Side-chain edits at an antibody interface with biotin carboxyl carrier protein

The surface covered by the antibody Fv studied here is a patch of loops and adjoining strands on biotin carboxyl carrier protein from Bacillaceae. All structures and binding effects described are computed predictions, and none is measured.

The target sequence is MLKPIHAIECAQNGTIEQVYIQKNSYVYEWERLFLVKTEDGKLIDVSIGASGHITEINVTAGDPINGKLPLALLQDDFVITGSD

The starting design is VH: QVQLTESGPGLVAPSQSLSITCTVSGFSLTRANIHWVRQPPGKGLEWLVVILTNGNTAYNSALKSRLSISKDNSKSQVFLKMNSLQTDDTAMYYCARLGKYHYWGQGTTLTVSS VL: DIELTQSPATLSVTPGDSVSLSCRASQSIGDWLHWYQQKSHESPRLLIKYASTRLSGIPSRFSGSGSGTDFTLSINSVETEDFGMYFCQQAATKPLTFGGGTKLEIK

This is the structural model for those sequences.
């Protein structure tokens, strides 16, 4: 069975302040992936509740974001077989 | 052989502090996040906190003023502390890995009673 | 925090019946919903990840569906080993939250 690919998104509008990952990086669930400066000036971390490898990164620091396209894609690595 | 084992005091008086240790084997704490989840008797599960591979933490906001978490990667141990215990903190306490693999400890019971 | 509401609180059934357990989220969580079984005196067991993905070794009579706010765990032809508690859990945002559970019991 194929493991899912997750879109990493930010629902808030703003600007990418920092990118902590690169293509083919392994990330653990809930690690920070991006820092976003929201339109009201707050800094928020973008994270996801899955682990795996980053297959695409679609933004760089300084880019505006508005929630229409994913910031990155993550290939999930959860173990379906032989583990509970 | 992956194992998570919780150990704690069992019985504690109200207003005291809890210290619970999760000892893991079969994987490294440098490559796994560890969550704490509790379950009051006859009730559902409540997530408490996660400590990440890099040591960063995230807490359940309802409890964060009373919780702290730390770990010692070389000893394969994660430490949960909770202050100002009340009787409604009575629960089974679990540590768990909930990412690439899903492993739960057997749990340790905490009873808060005068 | 995202609140998960499970219903019914208790389902009393005869082995062989088919049942559906509901989990409703207070805001959209996409498909970031997992289902656990917990038998008496045991730790939770993950059945379904991401709303509909059954883990290896979980019997095919278990299936999950839904997205957004409304999710369903279905058990086709309940077996005696299926009695116990069932919890949903969201993993869309911190803090992780669980539903209050549905008890599946023998009629």
């Amino acid at each position: 069975m194929l493991k899912p690919i997750h879109a990493i998104e930010c629902a808030q509008n703003g600007t990418i302040e920092q990118v902590y990952i690169q293509k083919n990086s392994y990330v653990y669930e809930w690690e920070r992936l991006f820092l976003v400066k929201t339109e009201d000036g707050k800094l928020i971390d973008v994270s996801i509740g899955a682990s795996g490898h980053i297959t695409e990164i679609n933004v760089t620091a300084g880019d505006p974001i508005n929630g229409k396209l994913p910031l990155a894609l993550l290939q999930d690595d959860f173990v379906i077989t032989g583990s509970d | 052989q992956v194992q998570l084992t919780e150990s704690g005091p069992g019985l504690v008086a109200p207003s005291q502090s809890l210290s619970i240790t999760c000892t893991v084997s079969g994987f490294s704490l440098t490559r796994a996040n560890i969550h704490w989840v509790r379950q009051p008797p006859g009730k559902g599960l409540e997530w408490l906190v996660v400590i990440l591979t890099n040591g960063n933490t995230a807490y359940n906001s309802a409890l964060k003023s009373r919780l702290s978490i730390s770990k010692d990667n070389s000893k394969s141990q994660v430490f949960l502390k909770m202050n100002s215990l009340q009787t409604d903190d009575t629960a089974m306490y679990y540590c768990a890995r909930l990412g690439k693999y899903h492993y739960w400890g057997q749990g340790t019971t905490l009873t808060v009673s005068s | 925090d995202i609140e998960l509401t499970q219903s019914p609180a208790t389902l009393s059934v005869t082995p062989g019946d088919s049942v559906s357990l509901s989990c409703r989220a207070s805001q959209s969580i996409g498909d970031w919903l997992h289902w656990y079984q917990q038998k008496s005196h045991e730790s939770p067991r993950l059945l379904i990840k991401y709303a509909s993905t059954r883990l290896s070794g979980i019997p095919s009579r278990f299936s999950g569906s839904g997205s957004g706010t409304d999710f369903t765990l279905s058990i086709n032809s309940v077996e005696t080993e299926d009695f116990g508690m069932y919890f949903c859990q969201q993993a869309a945002t911190k803090p992780l939250t669980f539903g209050g559970g549905t008890k599946l019991e023998i009629k």

Numbering runs sequentially along each chain. Binder residues are marked VH or VL, and unmarked residues belong to the target. Each variant is compared with the baseline, the best design so far, which is initially the starting design.

VH Asn33→Val + VH Lys100→Thr + VH Tyr103→Asp + VL Tyr50→Phe is predicted to make the Fv a looser binder than the baseline. Neither design can be placed reliably on the target, so contacts cannot explain the result.

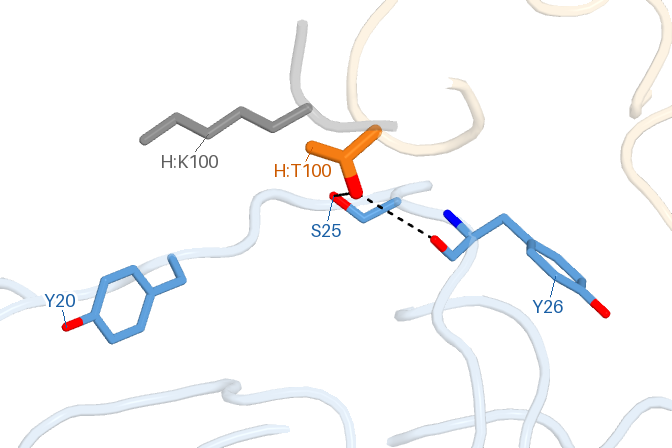
VH Lys100→Thr, with the old binder laid onto the new pose, shows the old side chain in gray, the new in orange, and target Tyr20, Ser25 and Tyr26 in blue. The close-ups each come from a single predicted structure, whose polar contacts are dashed; the text goes by what most predictions agree on, which may be fewer bonds.

Our model estimates that VH Arg31→Leu + VH His102→Phe + VL Trp32→Lys + VL Leu55→Ala diminishes binding. The binding geometry remains uncertain, leaving no structural explanation.

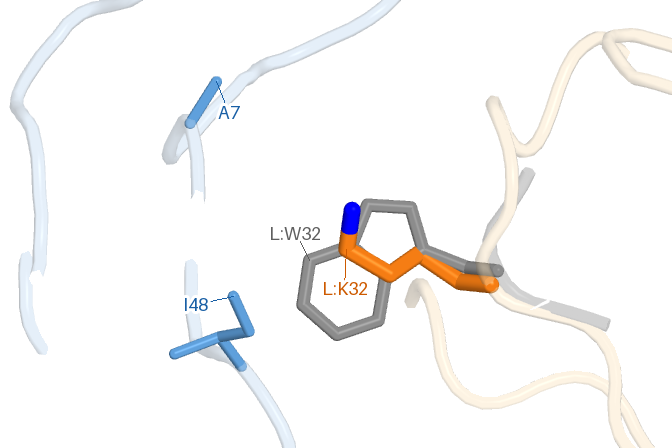
VL Trp32→Lys is shown near target Ala7 and Ile48, with the old binder laid onto the new pose.

With VH Gly99→Asn, the Fv is predicted to grip the target better. A defined complex emerges, in which this CDR-H3 asparagine rests against Glu29 and Ala50 and hydrogen-bonds to Ser51. Replacing glycine plausibly both fills space and restrains the loop. This variant becomes the baseline.

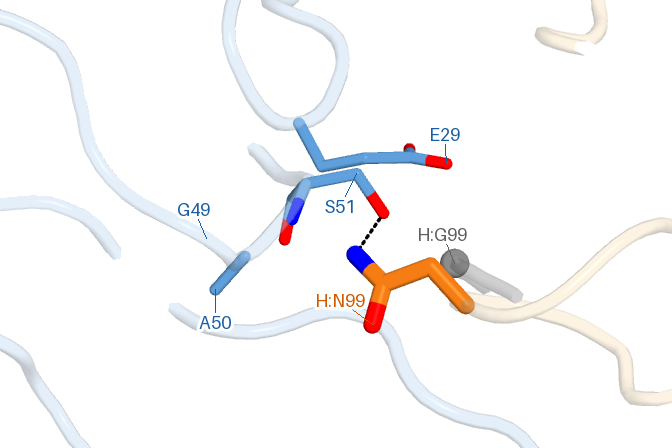
VH Gly99→Asn is shown with target Glu29, Gly49, Ala50 and Ser51.

After VH Asn99→Gly + VL Trp32→Tyr + VL Ala92→Asn + VL Thr93→Ser, the Fv is predicted to bind more loosely. Its placement becomes uncertain again. In the baseline, VL Trp32 covers His6, Ile48, Gly49 and Ala50, whereas VL Ala92 and VL Thr93 only graze Trp30. The restored glycine is a reasonable suspect, although the smaller aromatic ring may contribute.

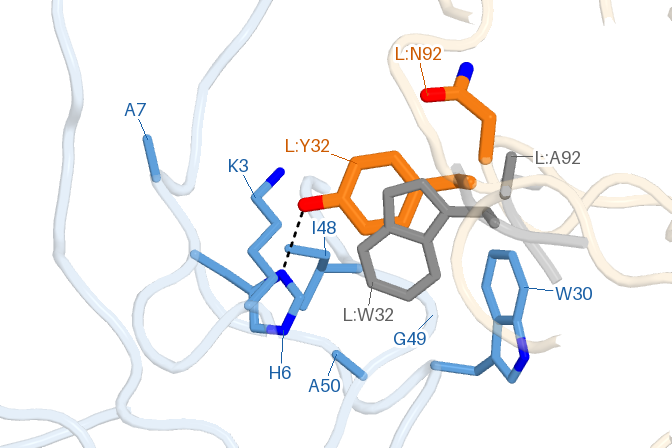
VL Trp32→Tyr + VL Ala92→Asn is shown with target His6, Trp30, Ile48 and nearby residues.

Relative to the baseline, VH Leu98→Glu + VH Asn99→Gly + VL Asp31→Asn + VL Thr53→Ser seems, in the model, to disfavor complex formation. No dependable arrangement is found. VH Leu98 and VL Asp31 have no consistent partners in the baseline, so removing VH Asn99 or trimming VL Thr53 beside Phe78 is the more evident explanation.

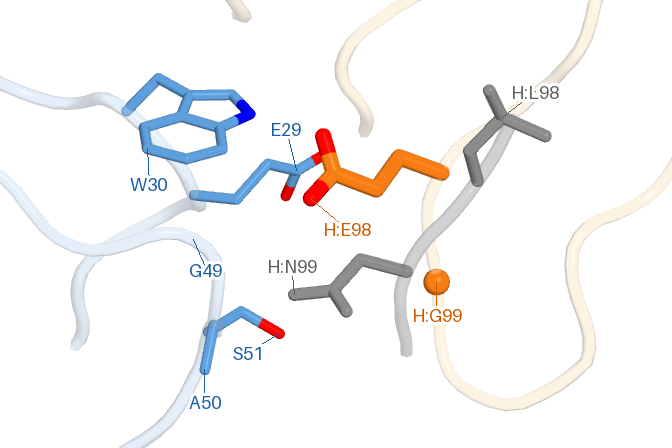
VH Asn99→Gly + VH Leu98→Glu is laid onto the earlier pose beside target Glu29, Trp30, Ala50 and Ser51.

VH His35→Asp + VH Tyr101→Arg is expected to make the Fv a much looser binder. In the baseline, VH His35 hydrogen-bonds to Glu29 and VH Tyr101 lies against Val79, while the variant has no reliable placement. An aspartate facing Glu29 could be repelled, but the edits are not tested separately.

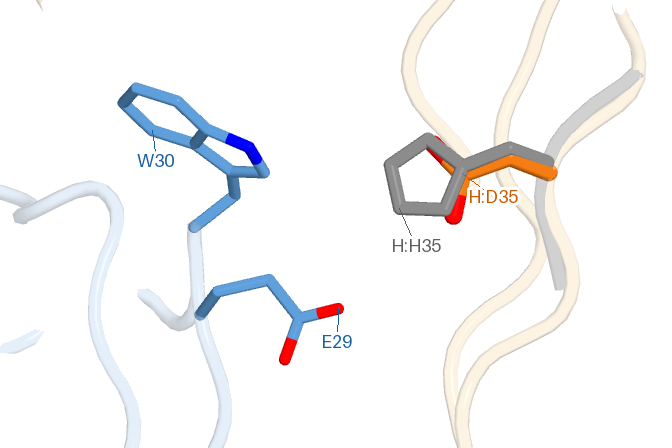
VH His35→Asp is laid onto the earlier pose beside target Glu29 and Trp30.

Our model estimates that VL Thr53→Ile + VL Lys94→Met greatly boosts binding. Where the CDR-L2 threonine meets only Phe78, isoleucine also reaches Met1 and Pro4, a nonpolar group that should suit it. The CDR-L3 methionine keeps lysine's contact with Trp30 without the charge. Elsewhere, VH Asn99 gains a hydrogen bond to Glu29, and the backbones of VL Ser56 and target Ile80 become hydrogen-bonded. Both edits enter the baseline.

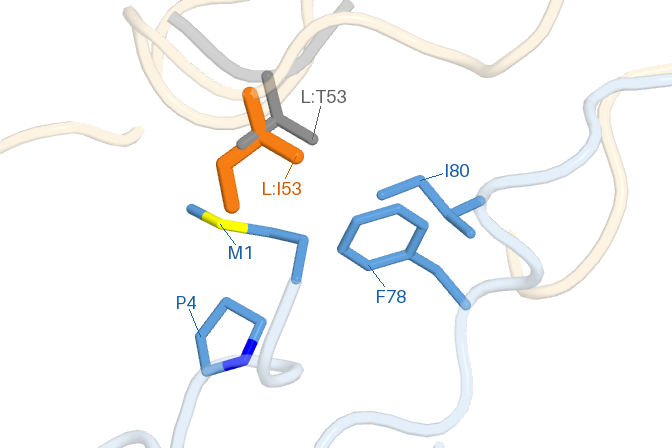
VL Thr53→Ile is shown with target Met1, Pro4, Phe78 and Ile80.

With VH Thr30→Tyr + VH Asn33→Thr + VH Asn99→Phe + VL Lys49→Arg, the Fv is predicted to grip the target far worse. The complex is no longer well defined. Both baseline asparagines hydrogen-bond to Glu29, with VH Asn33 also engaging its backbone, while VL Lys49 lies against Phe78 and VH Thr30 skims Tyr28. Depriving Glu29 of polar partners while crowding it with a ring may account for the loss.

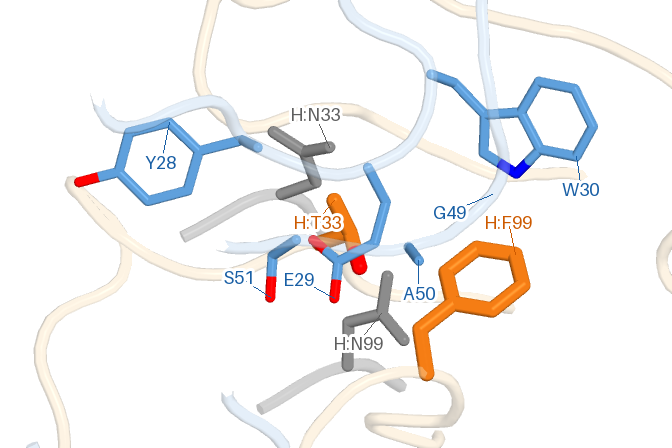
VH Asn99→Phe + VH Asn33→Thr is shown with target Tyr28, Glu29, Ala50 and nearby residues.

After VL Ile53→Ser, the Fv is expected to bind much more loosely. Serine gives up Met1 and Pro4 and scarcely reaches Phe78, and the backbone bond from VL Ser56 to Ile80 disappears. This isolated edit suggests that nonpolar bulk here both covers the patch and positions the neighboring backbone.

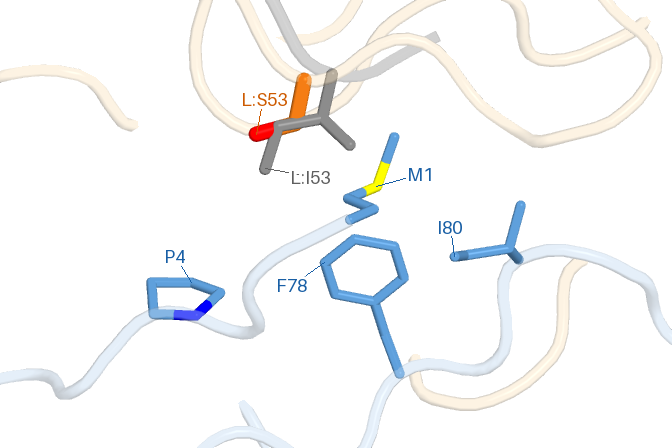
VL Ile53→Ser is shown with target Met1, Pro4, Phe78 and Ile80.

Relative to the baseline, VH Leu52→Phe + VH Asn99→Val seems to leave predicted complex formation about the same. The CDR-H2 phenylalanine extends contact from Trp30 to Glu31, which also gains a hydrogen bond from VH Thr53. Valine still fits against Glu29 and Ala50 but cannot hydrogen-bond through its side chain. Gains and losses may cancel, and the baseline is unchanged.

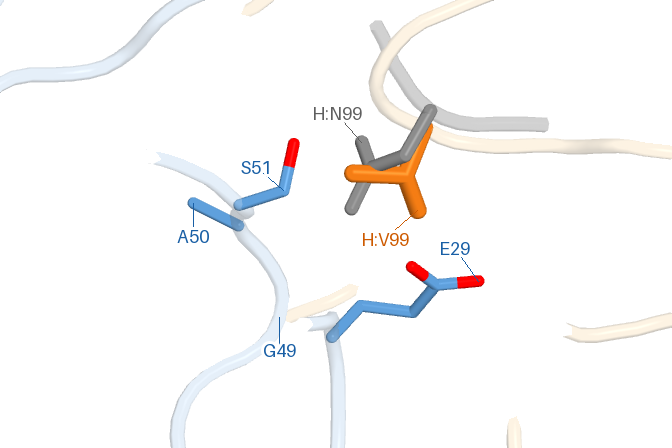
VH Asn99→Val is shown with target Glu29, Gly49, Ala50 and Ser51.

VH Arg31→Gly + VH Leu52→Phe + VH Asn99→Gly + VL Met94→Pro is predicted to make the Fv a far looser binder. VH Phe52 again reaches Glu31, VL Pro94 still meets Trp30, and VH position 31 stays peripheral. VH Gly99, however, only brushes the target. VH Lys100 gains a backbone hydrogen bond to Ser51 but loses its salt bridge to Asp77, and VL Ser56 loses its bond to Ile80 and its contact with Thr81. A more flexible CDR-H3 may be partly responsible.

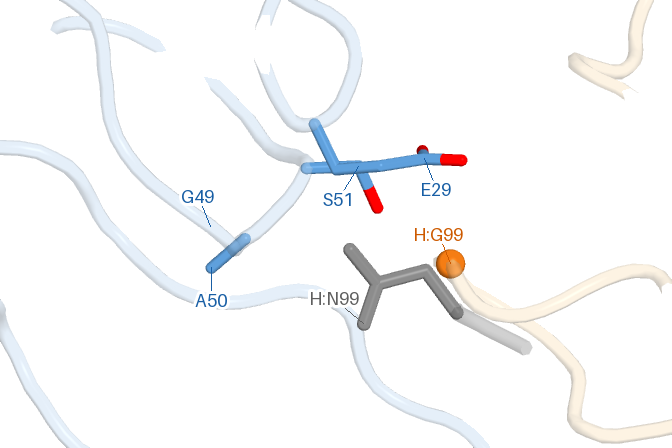
VH Asn99→Gly is shown with target Glu29, Gly49, Ala50 and Ser51.

Our model estimates that VH Tyr101→Asn + VL Leu96→Thr sharply diminishes binding. The asparagine exchanges contact with Val79 for a hydrogen bond to the Gly82 backbone, and VL Ala91 gains a backbone bond to Gly49. Meanwhile, threonine retains little of leucine's contact with Trp30, VH Leu52 leaves that ring too, and VH Asn99 disengages from Glu29. The new hydrogen bonds apparently cannot repay these losses.

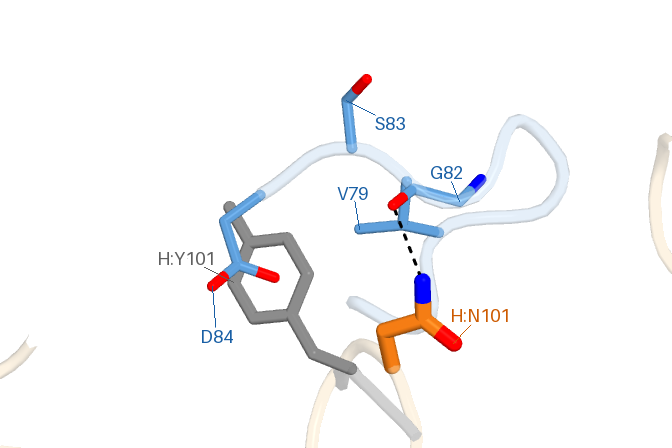
VH Tyr101→Asn is shown with target Val79, Gly82, Ser83 and Asp84.

With VL Tyr50→Lys, the Fv is expected to grip the target far worse. The tyrosine sits among Pro4, His6, Asp76 and Phe78, hydrogen-bonding to His6 and Asp76, whereas lysine merely grazes His6. VL Ile53 also loses Pro4, and VH Lys100 its backbone bond to Val79. Even near an aspartate, a positive charge seems a poor substitute for the ring and hydroxyl.

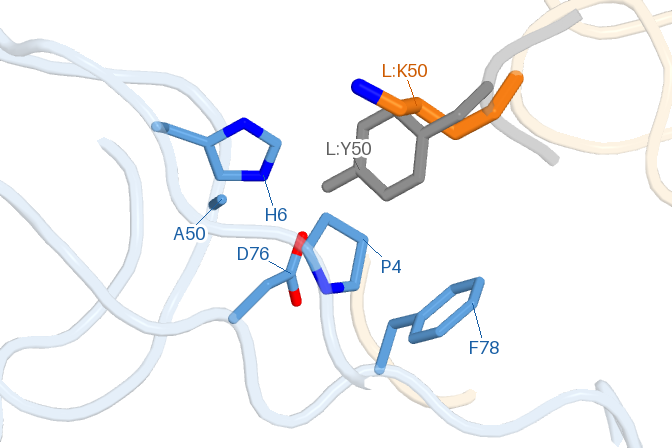
VL Tyr50→Lys is shown with target Pro4, His6, Asp76 and Phe78.

After VH Thr53→Ser + VL Ala91→Arg, the Fv is predicted to bind much more loosely. Serine retains little of threonine's contact with Tyr28. Arginine hydrogen-bonds to the Gly49 backbone, but VH Asn99 loses its bond to Glu29, VH Lys100 its salt bridge to Asp77, and VL Tyr50 its bond to His6. Alanine only skirts Trp30 and Gly49, so the much longer side chain may displace its surroundings.

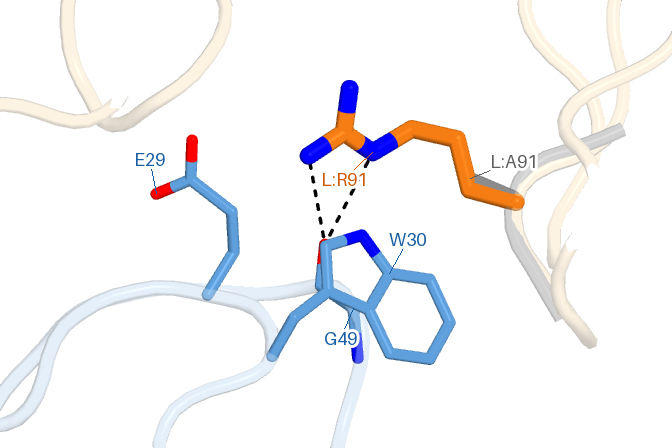
VL Ala91→Arg is shown with target Glu29, Trp30 and Gly49.

Relative to the baseline, VH Leu52→Phe + VL Trp32→Met + VL Arg54→Lys + VL Met94→Phe is predicted to favor complex formation. Both phenylalanines meet Trp30, and VH Phe52 adds Glu31. VL Met32 keeps His6 and Ile48 but releases Gly49 and Ala50, while VL position 54 remains marginal. VH Arg97 gains a salt bridge to Asp84 as VH Lys100 loses its own to Asp77, VH Tyr101 reaches Ile80, and VH Asn99 shifts from Glu29 to Ser51. Aromatic contact with Trp30 may help, although no edit is isolated. All four are retained.

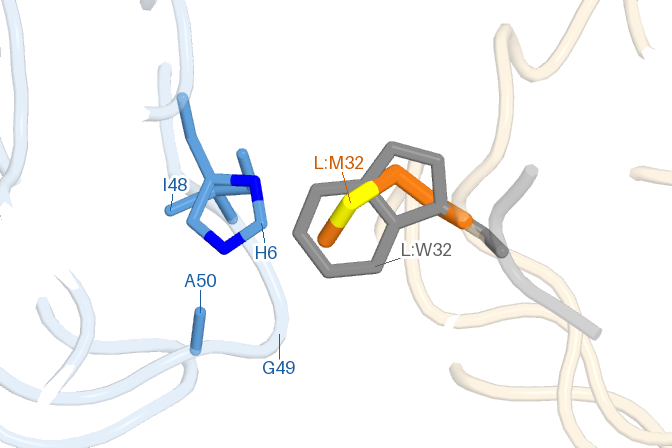
VL Trp32→Met is shown with target His6, Ile48, Gly49 and Ala50.

This last variant is the best overall, with a confidently modelled interface and far better predicted binding than the start. It carries VH Leu52→Phe + VH Gly99→Asn + VL Trp32→Met + VL Thr53→Ile + VL Arg54→Lys + VL Lys94→Phe.

Its sequence is VH: QVQLTESGPGLVAPSQSLSITCTVSGFSLTRANIHWVRQPPGKGLEWLVVIFTNGNTAYNSALKSRLSISKDNSKSQVFLKMNSLQTDDTAMYYCARLNKYHYWGQGTTLTVSS VL: DIELTQSPATLSVTPGDSVSLSCRASQSIGDMLHWYQQKSHESPRLLIKYASIKLSGIPSRFSGSGSGTDFTLSINSVETEDFGMYFCQQAATFPLTFGGGTKLEIK

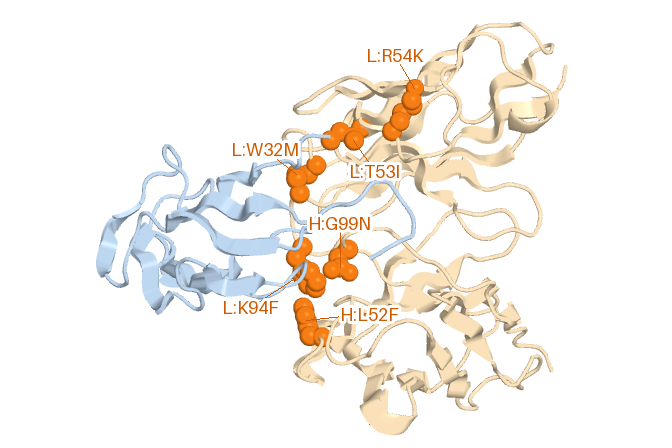
The final complex is shown with the target in pale blue, the binder in pale orange, and side chains that differ from the start as orange spheres.

Against this target, the predictions favor nonpolar cover for Phe78 and Trp30, with hydrogen-bond donors around Glu29. Single edits support tyrosine at VL 50, a hydrophobic residue such as isoleucine at VL 53, and asparagine over glycine at VH 99, where valine appears tolerated alongside VH Phe52. Combined edits point less directly to VH Asn33 and VH His35 as partners for Glu29, and to VH Phe52, VL Phe94 and VL Leu96 around Trp30. The target's C-terminal stretch is held in the model by backbone bonds from VH Lys100 and VL Ser56, the rings of VH Tyr101 and VH Tyr103, and the charge of VH Arg97. The predictions disfavor lysine at VL 50, serine at VL 53 and glycine at VH 99, and, more tentatively, an acid facing Glu29, a small polar residue at VL 96, and bulky side chains at VH 99 or VL 91.